Student: The target is cob(I)yrinic acid a,c-diamide adenosyltransferase from a Clostridiaceae bacterium.

Target sequence: MIHLYTGDGKGKTTAAIGLAIRNLGCNGRILFVQFLKNSETGELNILTELNGITFIRPFMRHKGFIFNLKDKQLMEIKEDIEKGFREIIAVITDSEFSLIVLDEILDVIEMGFLSSNDLINVFDKFSEIEFVITGRKATQCIKDRADYITVMNKEKHPFDKEINARKGIEY

Starting minibinder: QKREELNKPITLLSATRSGNIAEVEFELDGKIYRSMLVKKASGVFVVYMLYEDDLYAIILTKDGKLYLERVRKRQ

Here is the predicted structure of the unmutated complex.
Amino acid sequence: MIHLYTGDGKGKTTAAIGLAIRNLGCNGRILFVQFLKNSETGELNILTELNGITFIRPFMRHKGFIFNLKDKQLMEIKEDIEKGFREIIAVITDSEFSLIVLDEILDVIEMGFLSSNDLINVFDKFSEIEFVITGRKATQCIKDRADYITVMNKEKHPFDKEINARKGIEY
Amino acid sequence: QKREELNKPITLLSATRSGNIAEVEFELDGKIYRSMLVKKASGVFVVYMLYEDDLYAIILTKDGKLYLERVRKRQ
């Protein structure tokens, strides 16, 4: 089955981690993939120490905010993400996983680094595996394919009061 | 299981560690590769790579050496 965690609210990655831990606690084998990240986050300090979780962050060139990048830099990121995506498919093919998390893959698709069809083809190829996909927006074809859709809406946020991201909370 | 040797030279060009991640740049068969490795409980950093249609683990050891190990399918 396919779980879609979407919306502009906080909690999408945290919910995916929670389900991964639950599945691990029931002798699951998890592949946890985080797209669009190139710096340390707090969950790595624990998840990397757990047997039964394979953790992958596809490499991408260029640090900082993607919306500040030029077209050439975006093309280089697209190449990196496409290569990393092919490698992830090979890892899935070579191993037996009970749960696969594709964190922020919807944002990858929204930015045009992968297509919705690229993701649908993964679901079709590995139809017996549980998937969690996250991101701010999903295309209609992805929504139609999902079995669970959870929308996390922002109602209130500290940034509206000029409070910045905090270690251990936002990262 | 015996490790399979890679017949092509591997040269580590740079390794930048930040906590449980490492960004590496290396040369293999005249081409430059860049990868983000994640630390395992053993203390080595690992990621996967397709090379000539085979899956390899890219491994950065605690003493800063880089090598490729072919991932063998289970029988």
């Amino acid at each position: 089955m396919i779980h879609l965690y979407t919306g502009d609210g906080k909690g999408k990655t945290t919910a995916a981690i929670g389900l991964a831990i639950r599945n691990l606690g029931c002798n699951g084998r998890i592949l946890f993939v985080q797209f669009l990240k190139n710096s340390e986050t707090g969950e790595l300090n624990i998840l990397t120490e757990l047997n039964g979780i394979t953790f992958i962050r596809p490499f991408m060139r260029h640090k900082g905010f993607i919306f500040n990048l030029k077209d050439k830099q975006l093309m280089e990121i697209k190449e990196d993400i496409e290569k990393g995506f092919r490698e992830i498919i090979a890892v899935i093919t070579d191993s037996e996983f009970s749960l696969i998390v594709l964190d922020e893959i919807l944002d990858v698709i929204e930015m045009g680094f992968l297509s919705s069809n690229d993701l649908i083809n993964v679901f079709d190829k590995f139809s017996e595996i549980e998937f969690v996909i996250t991101g701010r927006k999903a295309t209609q074809c992805i929504k139609d394919r999902a079995d669970y859709i959870t929308v996390m809406n922002k109602e209130k946020h500290p940034f509206d009061k000029e409070i910045n991201a905090r270690k251990g909370i936002e990262y | 299981q015996k490790r399979e040797e890679l017949n092509k030279p591997i040269t580590l060009l740079s390794a930048t560690r930040s906590g449980n991640i490492a960004e590496v740049e290396f040369e293999l068969d005249g081409k430059i590769y860049r990868s983000m490795l994640v630390k395992k409980a053993s203390g080595v950093f690992v990621v996967y790579m397709l090379y000539e249609d085979d899956l390899y683990a890219i491994i950065l050891t605690k003493d800063g050496k880089l090598y490729l190990e072919r991932v063998r399918k289970r029988q």

All structures and changes in binding discussed here are computed predictions, not measurements.

Would Glu5→Arg + Met36→Asn in the binder be a gain or a loss? Loop residue Glu5 has no lasting target contact, while Met36, on strand 3, rests against the target's Asn38, Arg57 and Phe59.

Tutor: A large predicted gain, so this variant becomes the reference. Asn36 keeps the Phe59 contact and hydrogen-bonds to the backbone of target Arg57. Arg5 makes no steady contact, which points to that new bond as the likely cause, although the mutations are not tested separately.

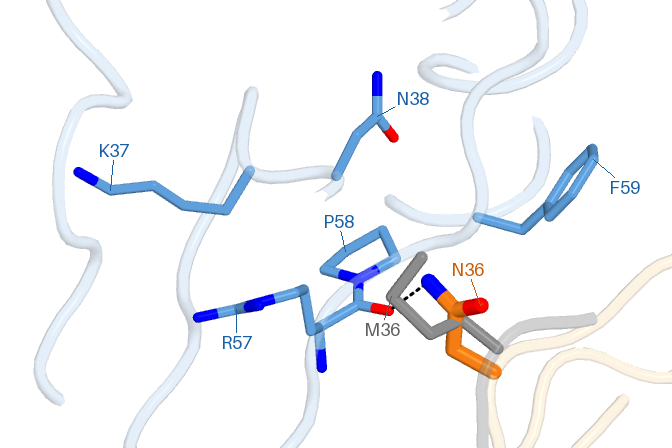
Met36→Asn beside target Asn38, Arg57 and Phe59, with the old side chain gray, the new one orange and target residues blue. In every panel, a dashed line is a polar contact in that particular model; the text follows the consensus of the predictions, so the two can differ.

Student: Is Ser18→Arg + Ser35→Asp better, worse or a tie? These serines, on strands 1 and 3, only graze target Glu40 and Phe59, respectively.

Tutor: Far worse in the prediction, with no reliable placement of the binder. Either site may lack room for a larger, charged group, but there are no contacts to confirm it.

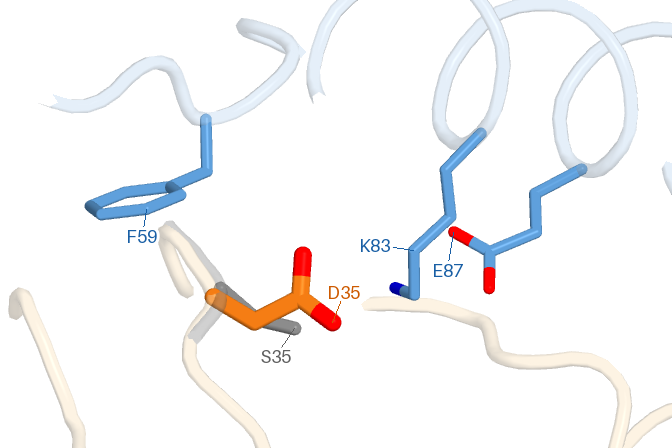
Ser35→Asp with target Phe59, Lys83 and Glu87.

Student: Before I order Ser18→Ala, does removing the hydroxyl at that light contact with target Glu40 hurt binding?

Tutor: No, it is predicted to be essentially neutral, and the reference keeps Ser18. Alanine brushes Glu40 just as serine does, suggesting that the hydroxyl contributes little.

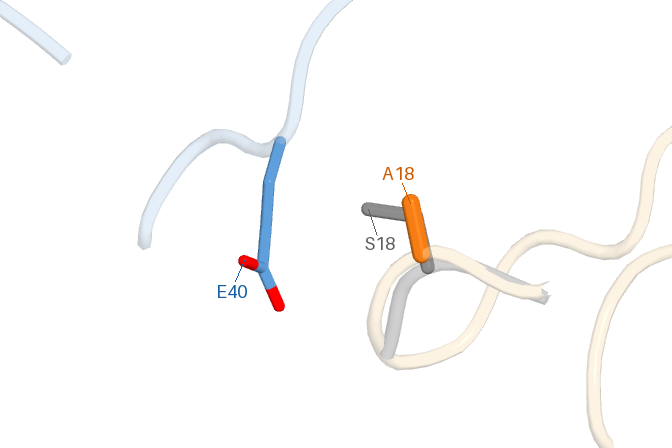
Ser18→Ala next to target Glu40.

Student: Is Gly19→His + Arg34→His + Ser35→Leu favourable? Gly19, in a loop, hydrogen-bonds through its backbone to target Glu40. On strand 3, Arg34 lies against target Phe59 near the similarly charged Arg61, and Ser35 skims Phe59.

Tutor: No, it is modelled as strongly unfavourable, and the complex becomes uncertain. Glycine allows backbone shapes that other residues resist, so replacing it might distort the loop, but any of the three could be responsible.

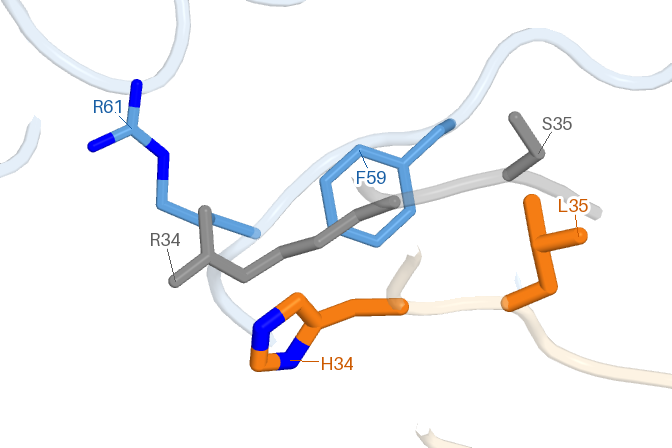
Arg34→His + Ser35→Leu near target Phe59 and Arg61.

Student: Does Glu23→Trp + Tyr33→Trp + Val47→Met retain less predicted affinity than the reference? Glu23, on strand 2, touches target Phe59 and forms a salt bridge with Lys63. Tyr33 on strand 3 and Val47 on strand 4 just reach target Lys83 and Ile56, respectively.

Tutor: Yes, much less is expected. Trp23 leans on target Lys63 without pairing its charge, Trp33 has no stable contact, and Met47 meets target Ile56 and Arg57. The binder's Asn36 also loses its bond to the target backbone. The added packing probably cannot repay those lost polar interactions.

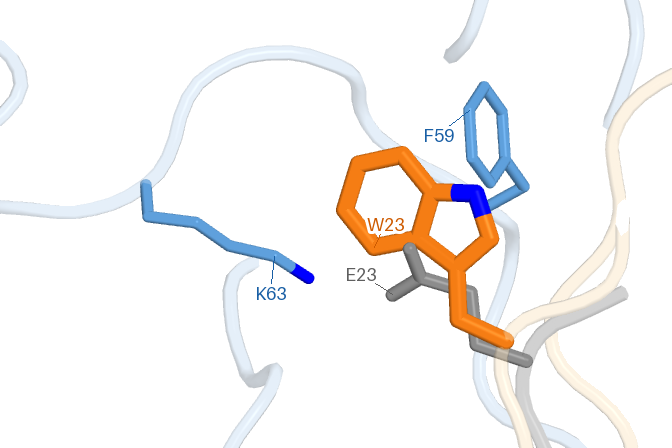
Glu23→Trp with target Phe59 and Lys63.

Student: In the reference, loop residue Asn20 hydrogen-bonds to the backbone of target Leu44 and to Thr48, which it also packs against. Would Asn20→Leu be a gain or a loss?

Tutor: A large computed loss. Leucine touches target Asn45 and Thr48, but its side chain cannot form hydrogen bonds. Since the two residues are similar in size, the amide's chemistry seems to be what matters.

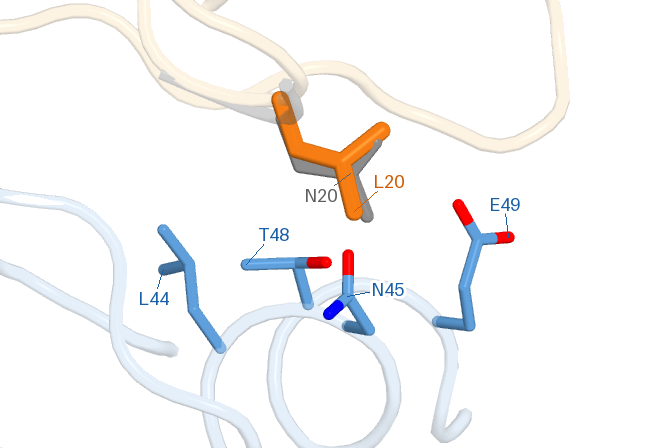
Asn20→Leu among target Leu44, Asn45, Thr48 and Glu49.

Student: Tag Arg34→Tyr as better, worse or tie. It replaces the arginine that sits on target Phe59, close to the positive Arg61.

Tutor: Worse, by a wide predicted margin. Tyrosine still contacts Phe59, and the like charges are no longer side by side, so the contacts do not explain the drop.

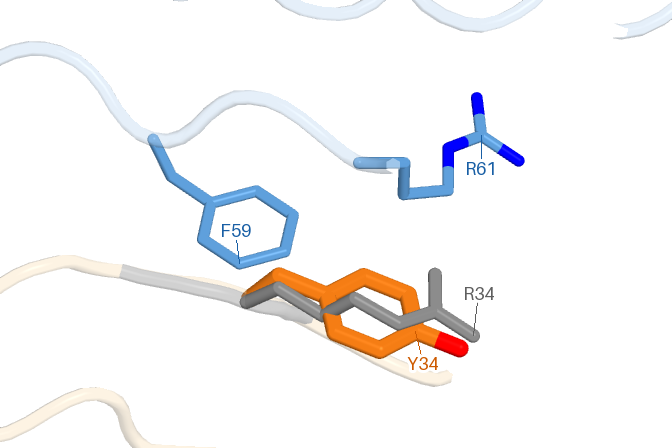
Arg34→Tyr beside target Phe59 and Arg61.

Student: Would Ser18→Pro + Asn20→Asp + Arg72→Lys hurt binding? Ser18 grazes target Glu40, Asn20 bonds to target Leu44 and Thr48, and loop residue Arg72 scarcely reaches target Asp94.

Tutor: Yes, predicted binding suffers badly, and no dependable arrangement emerges. Proline may disrupt strand 1, and aspartate lacks the amide's hydrogen-bond donor while bringing negative charge near target Glu49. Neither explanation is isolated here.

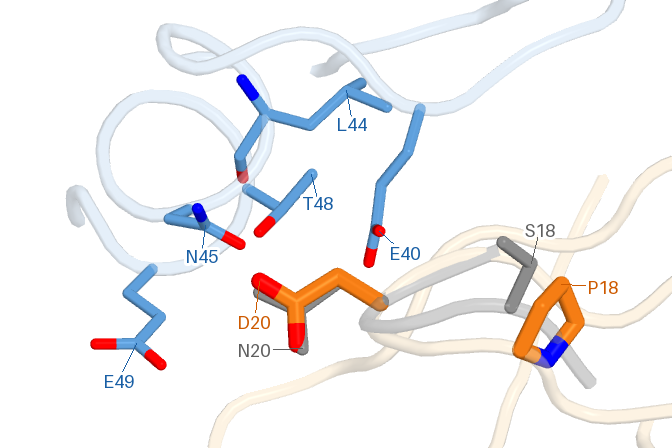
Asn20→Asp + Ser18→Pro laid onto the reference pose, with target Glu40, Leu44, Thr48 and Glu49.

Student: Leu50, on strand 4, nestles against the target's helical Arg86, Glu87 and Ala90, and its backbone hydrogen-bonds to Glu87. Is Leu50→Asn a favourable change?

Tutor: No, the prediction is very unfavourable and leaves the binder's position unresolved. A polar amide is probably a poor substitute for leucine against Ala90 and the carbon stems of the two charged residues.

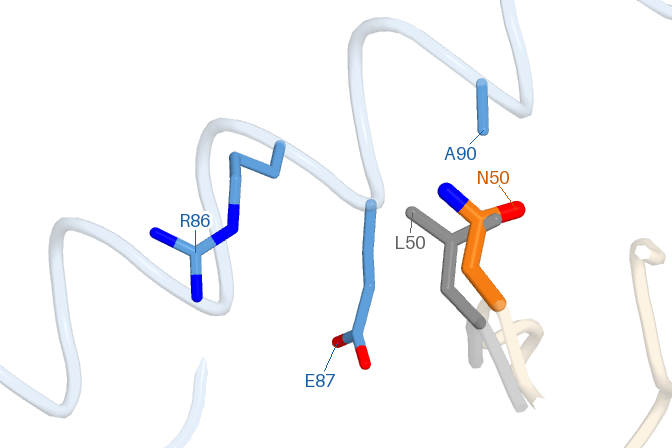
Leu50→Asn overlaid on the reference pose beside target Arg86, Glu87 and Ala90.

Student: Does Ser18→Thr + Val38→Ala + Lys39→His retain less modelled affinity? Ser18 has its faint contact with target Glu40. On strand 3, Val38 presses on target Thr48 and Phe55, while Lys39 brushes Thr48.

Tutor: No, it is predicted to hold more, and it becomes the reference. Thr18 packs against Glu40, and Ala38 keeps only Thr48. His39 hydrogen-bonds to target Glu49 and, through its backbone, to Thr48. Nearby, binder Asn20 gains a bond to Glu49, and binder Ile21 reaches Phe55. The smaller alanine may let this region settle closer, though the three mutations share the result.

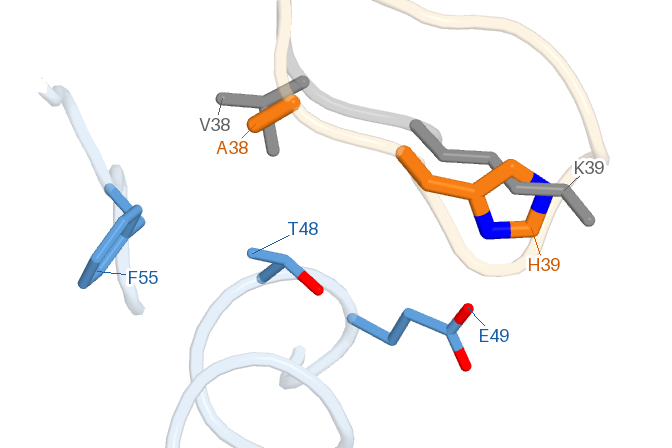
Val38→Ala + Lys39→His with target Thr48, Glu49 and Phe55.

Student: Would Asn20→His + Glu23→Trp be a gain or a loss? Asn20 now bonds to target Leu44, Thr48 and Glu49, and Glu23 still meets target Phe59 and pairs with Lys63.

Tutor: A heavy predicted loss, without a trustworthy pose. Both mutations put rings where polar side chains make specific interactions. That fits the earlier losses involving these positions, without showing which costs more.

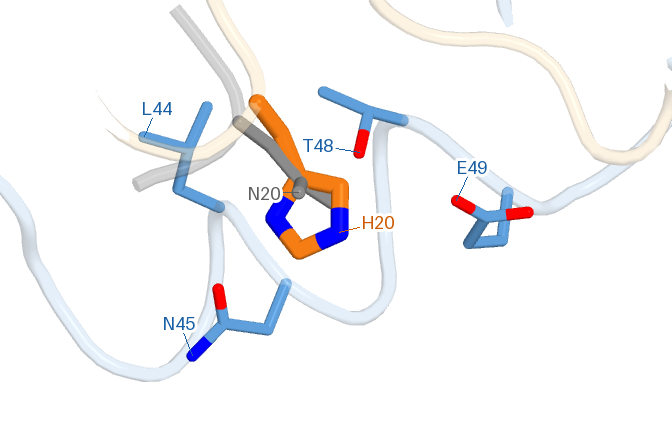
Asn20→His near target Leu44, Asn45, Thr48 and Glu49.

Student: How would you tag Asn36→Gln + Ala41→Leu + Leu55→Lys? Asn36 bonds to the backbone of target Arg57 and touches Phe59, loop residue Ala41 skims target Glu49, and Leu55, on strand 5, covers target Ala90, Val91 and Asp94.

Tutor: Far worse, as computed, with no convincing complex. Glutamine may be too long for the backbone bond, Leu41 may crowd the loop, and Lys55 would put a charge on a largely nonpolar patch. Their effects cannot be separated.

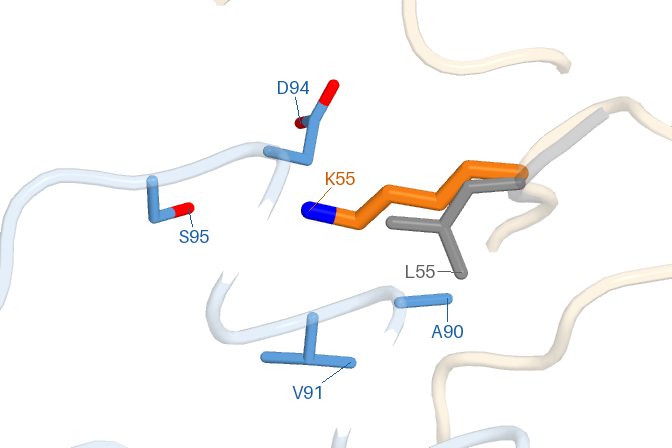
Leu55→Lys superimposed on the reference pose, with target Ala90, Val91 and Asp94.

Student: Before Leu50→His goes on an order sheet, does it hurt? In this reference, the leucine lies against target Glu87 and Ala90, with its backbone bonded to Glu87.

Tutor: Yes, binding is expected to suffer greatly. His50 keeps the backbone bond but loses the packing. Binder Tyr48 also gives up target Val91 while gaining Thr54, binder Leu55 loses Ala90, and binder Asn20 loses its bond to target Glu49. Together with the asparagine result, this suggests that leucine's nonpolar shape helps seat the binder on the helix.

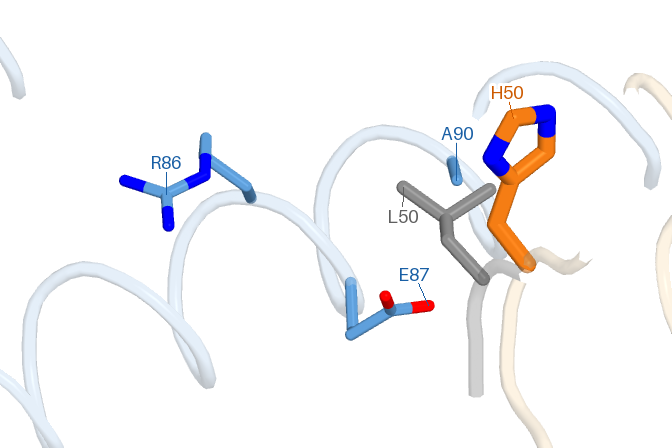
Leu50→His against target Arg86, Glu87 and Ala90.

Student: Is Glu23→Ile + Leu55→Val + Lys73→His favourable? Glu23 engages target Phe59 and Lys63, Leu55 spans target Ala90, Val91 and Asp94, and loop residue Lys73 lightly touches Asp94.

Tutor: No, it is predicted to be highly unfavourable, and the docking is uncertain. Isoleucine cannot form the salt bridge, and valine may be too short to cover the helix patch. Either could contribute.

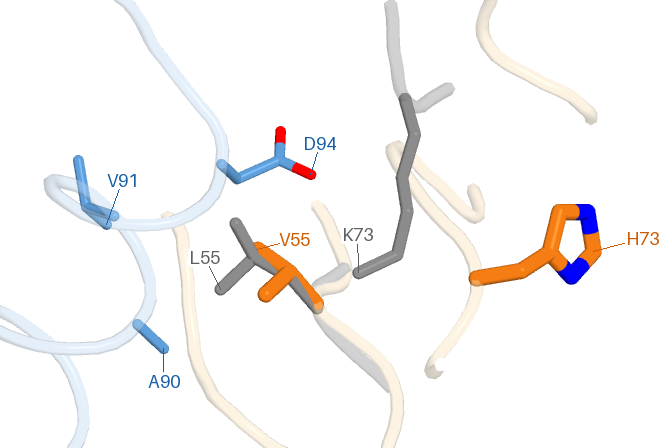
Leu55→Val + Lys73→His placed on the reference pose near target Ala90, Val91 and Asp94.

Student: Arg34 still rests on target Phe59. Does Arg34→Val retain less computed affinity than the reference?

Tutor: No, about the same is predicted, and Arg34 stays. Valine also contacts Phe59, so the positive charge appears dispensable. Tyrosine's poor showing on the earlier reference might therefore reflect its bulky, rigid ring.

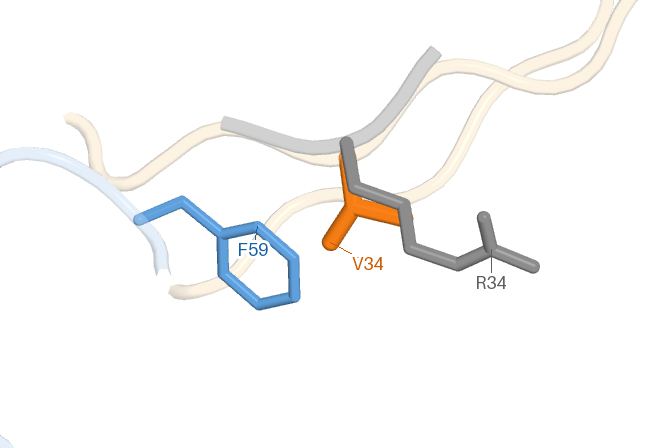
Arg34→Val beside target Phe59.

Student: His39 hydrogen-bonds to target Glu49, and its backbone bonds to target Thr48. Would His39→Lys, restoring the starting residue, be a gain or a loss?

Tutor: A predicted gain, making this the reference. Lys39 keeps the backbone bond and forms a salt bridge with Glu49. That charge pairing probably outweighs a lost hydrogen bond between binder Lys40 and the backbone of Thr48. It also suggests that the earlier improvement comes from Thr18, Ala38 or both, rather than from histidine.

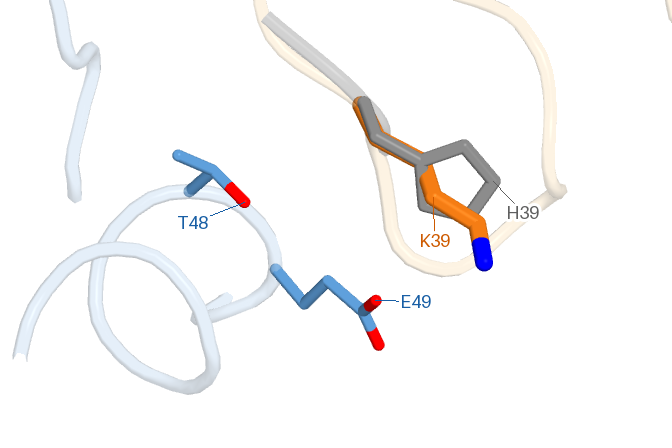
His39→Lys with target Thr48 and Glu49.

Student: Which design is best overall?

Tutor: This last variant, which carries Glu5→Arg + Ser18→Thr + Met36→Asn + Val38→Ala. It is predicted to bind far better than the start, with a confidently modelled interface.

Final sequence: QKRERLNKPITLLSATRTGNIAEVEFELDGKIYRSNLAKKASGVFVVYMLYEDDLYAIILTKDGKLYLERVRKRQ

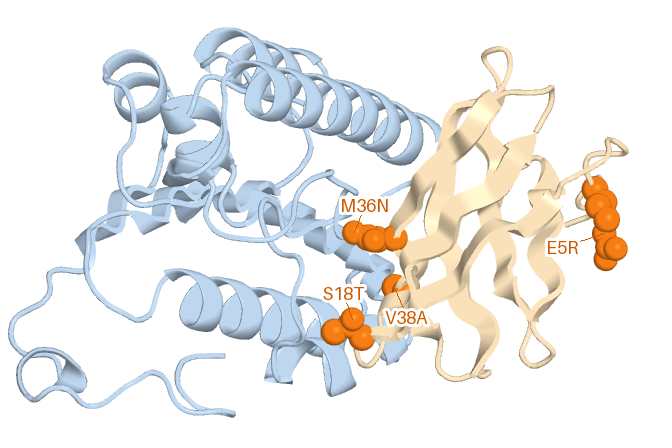
The final complex, with the target pale blue, the binder pale orange and side chains that differ from the start as orange spheres.

Student: What does this target want from a binder?

Tutor: The predictions favour precise polar contacts alongside a nonpolar patch. On the polar side, they favour asparagine at binder position 20 for target Leu44, Thr48 and Glu49, and lysine at 39 to pair with Glu49. Asparagine at 36 for the backbone of target Arg57 and glutamate at 23 for target Lys63 also look useful, though that evidence comes from combined mutations. Against the target helix around Ala90, they favour leucine at 50 and, less certainly, at 55. Small residues appear to suit binder positions 18 and 38, while 34 accepts arginine or valine.

They argue against replacing the amide at 20, putting asparagine or histidine at 50, or placing tyrosine at 34, and more tentatively against trading the salt bridge at 23 for hydrophobic bulk.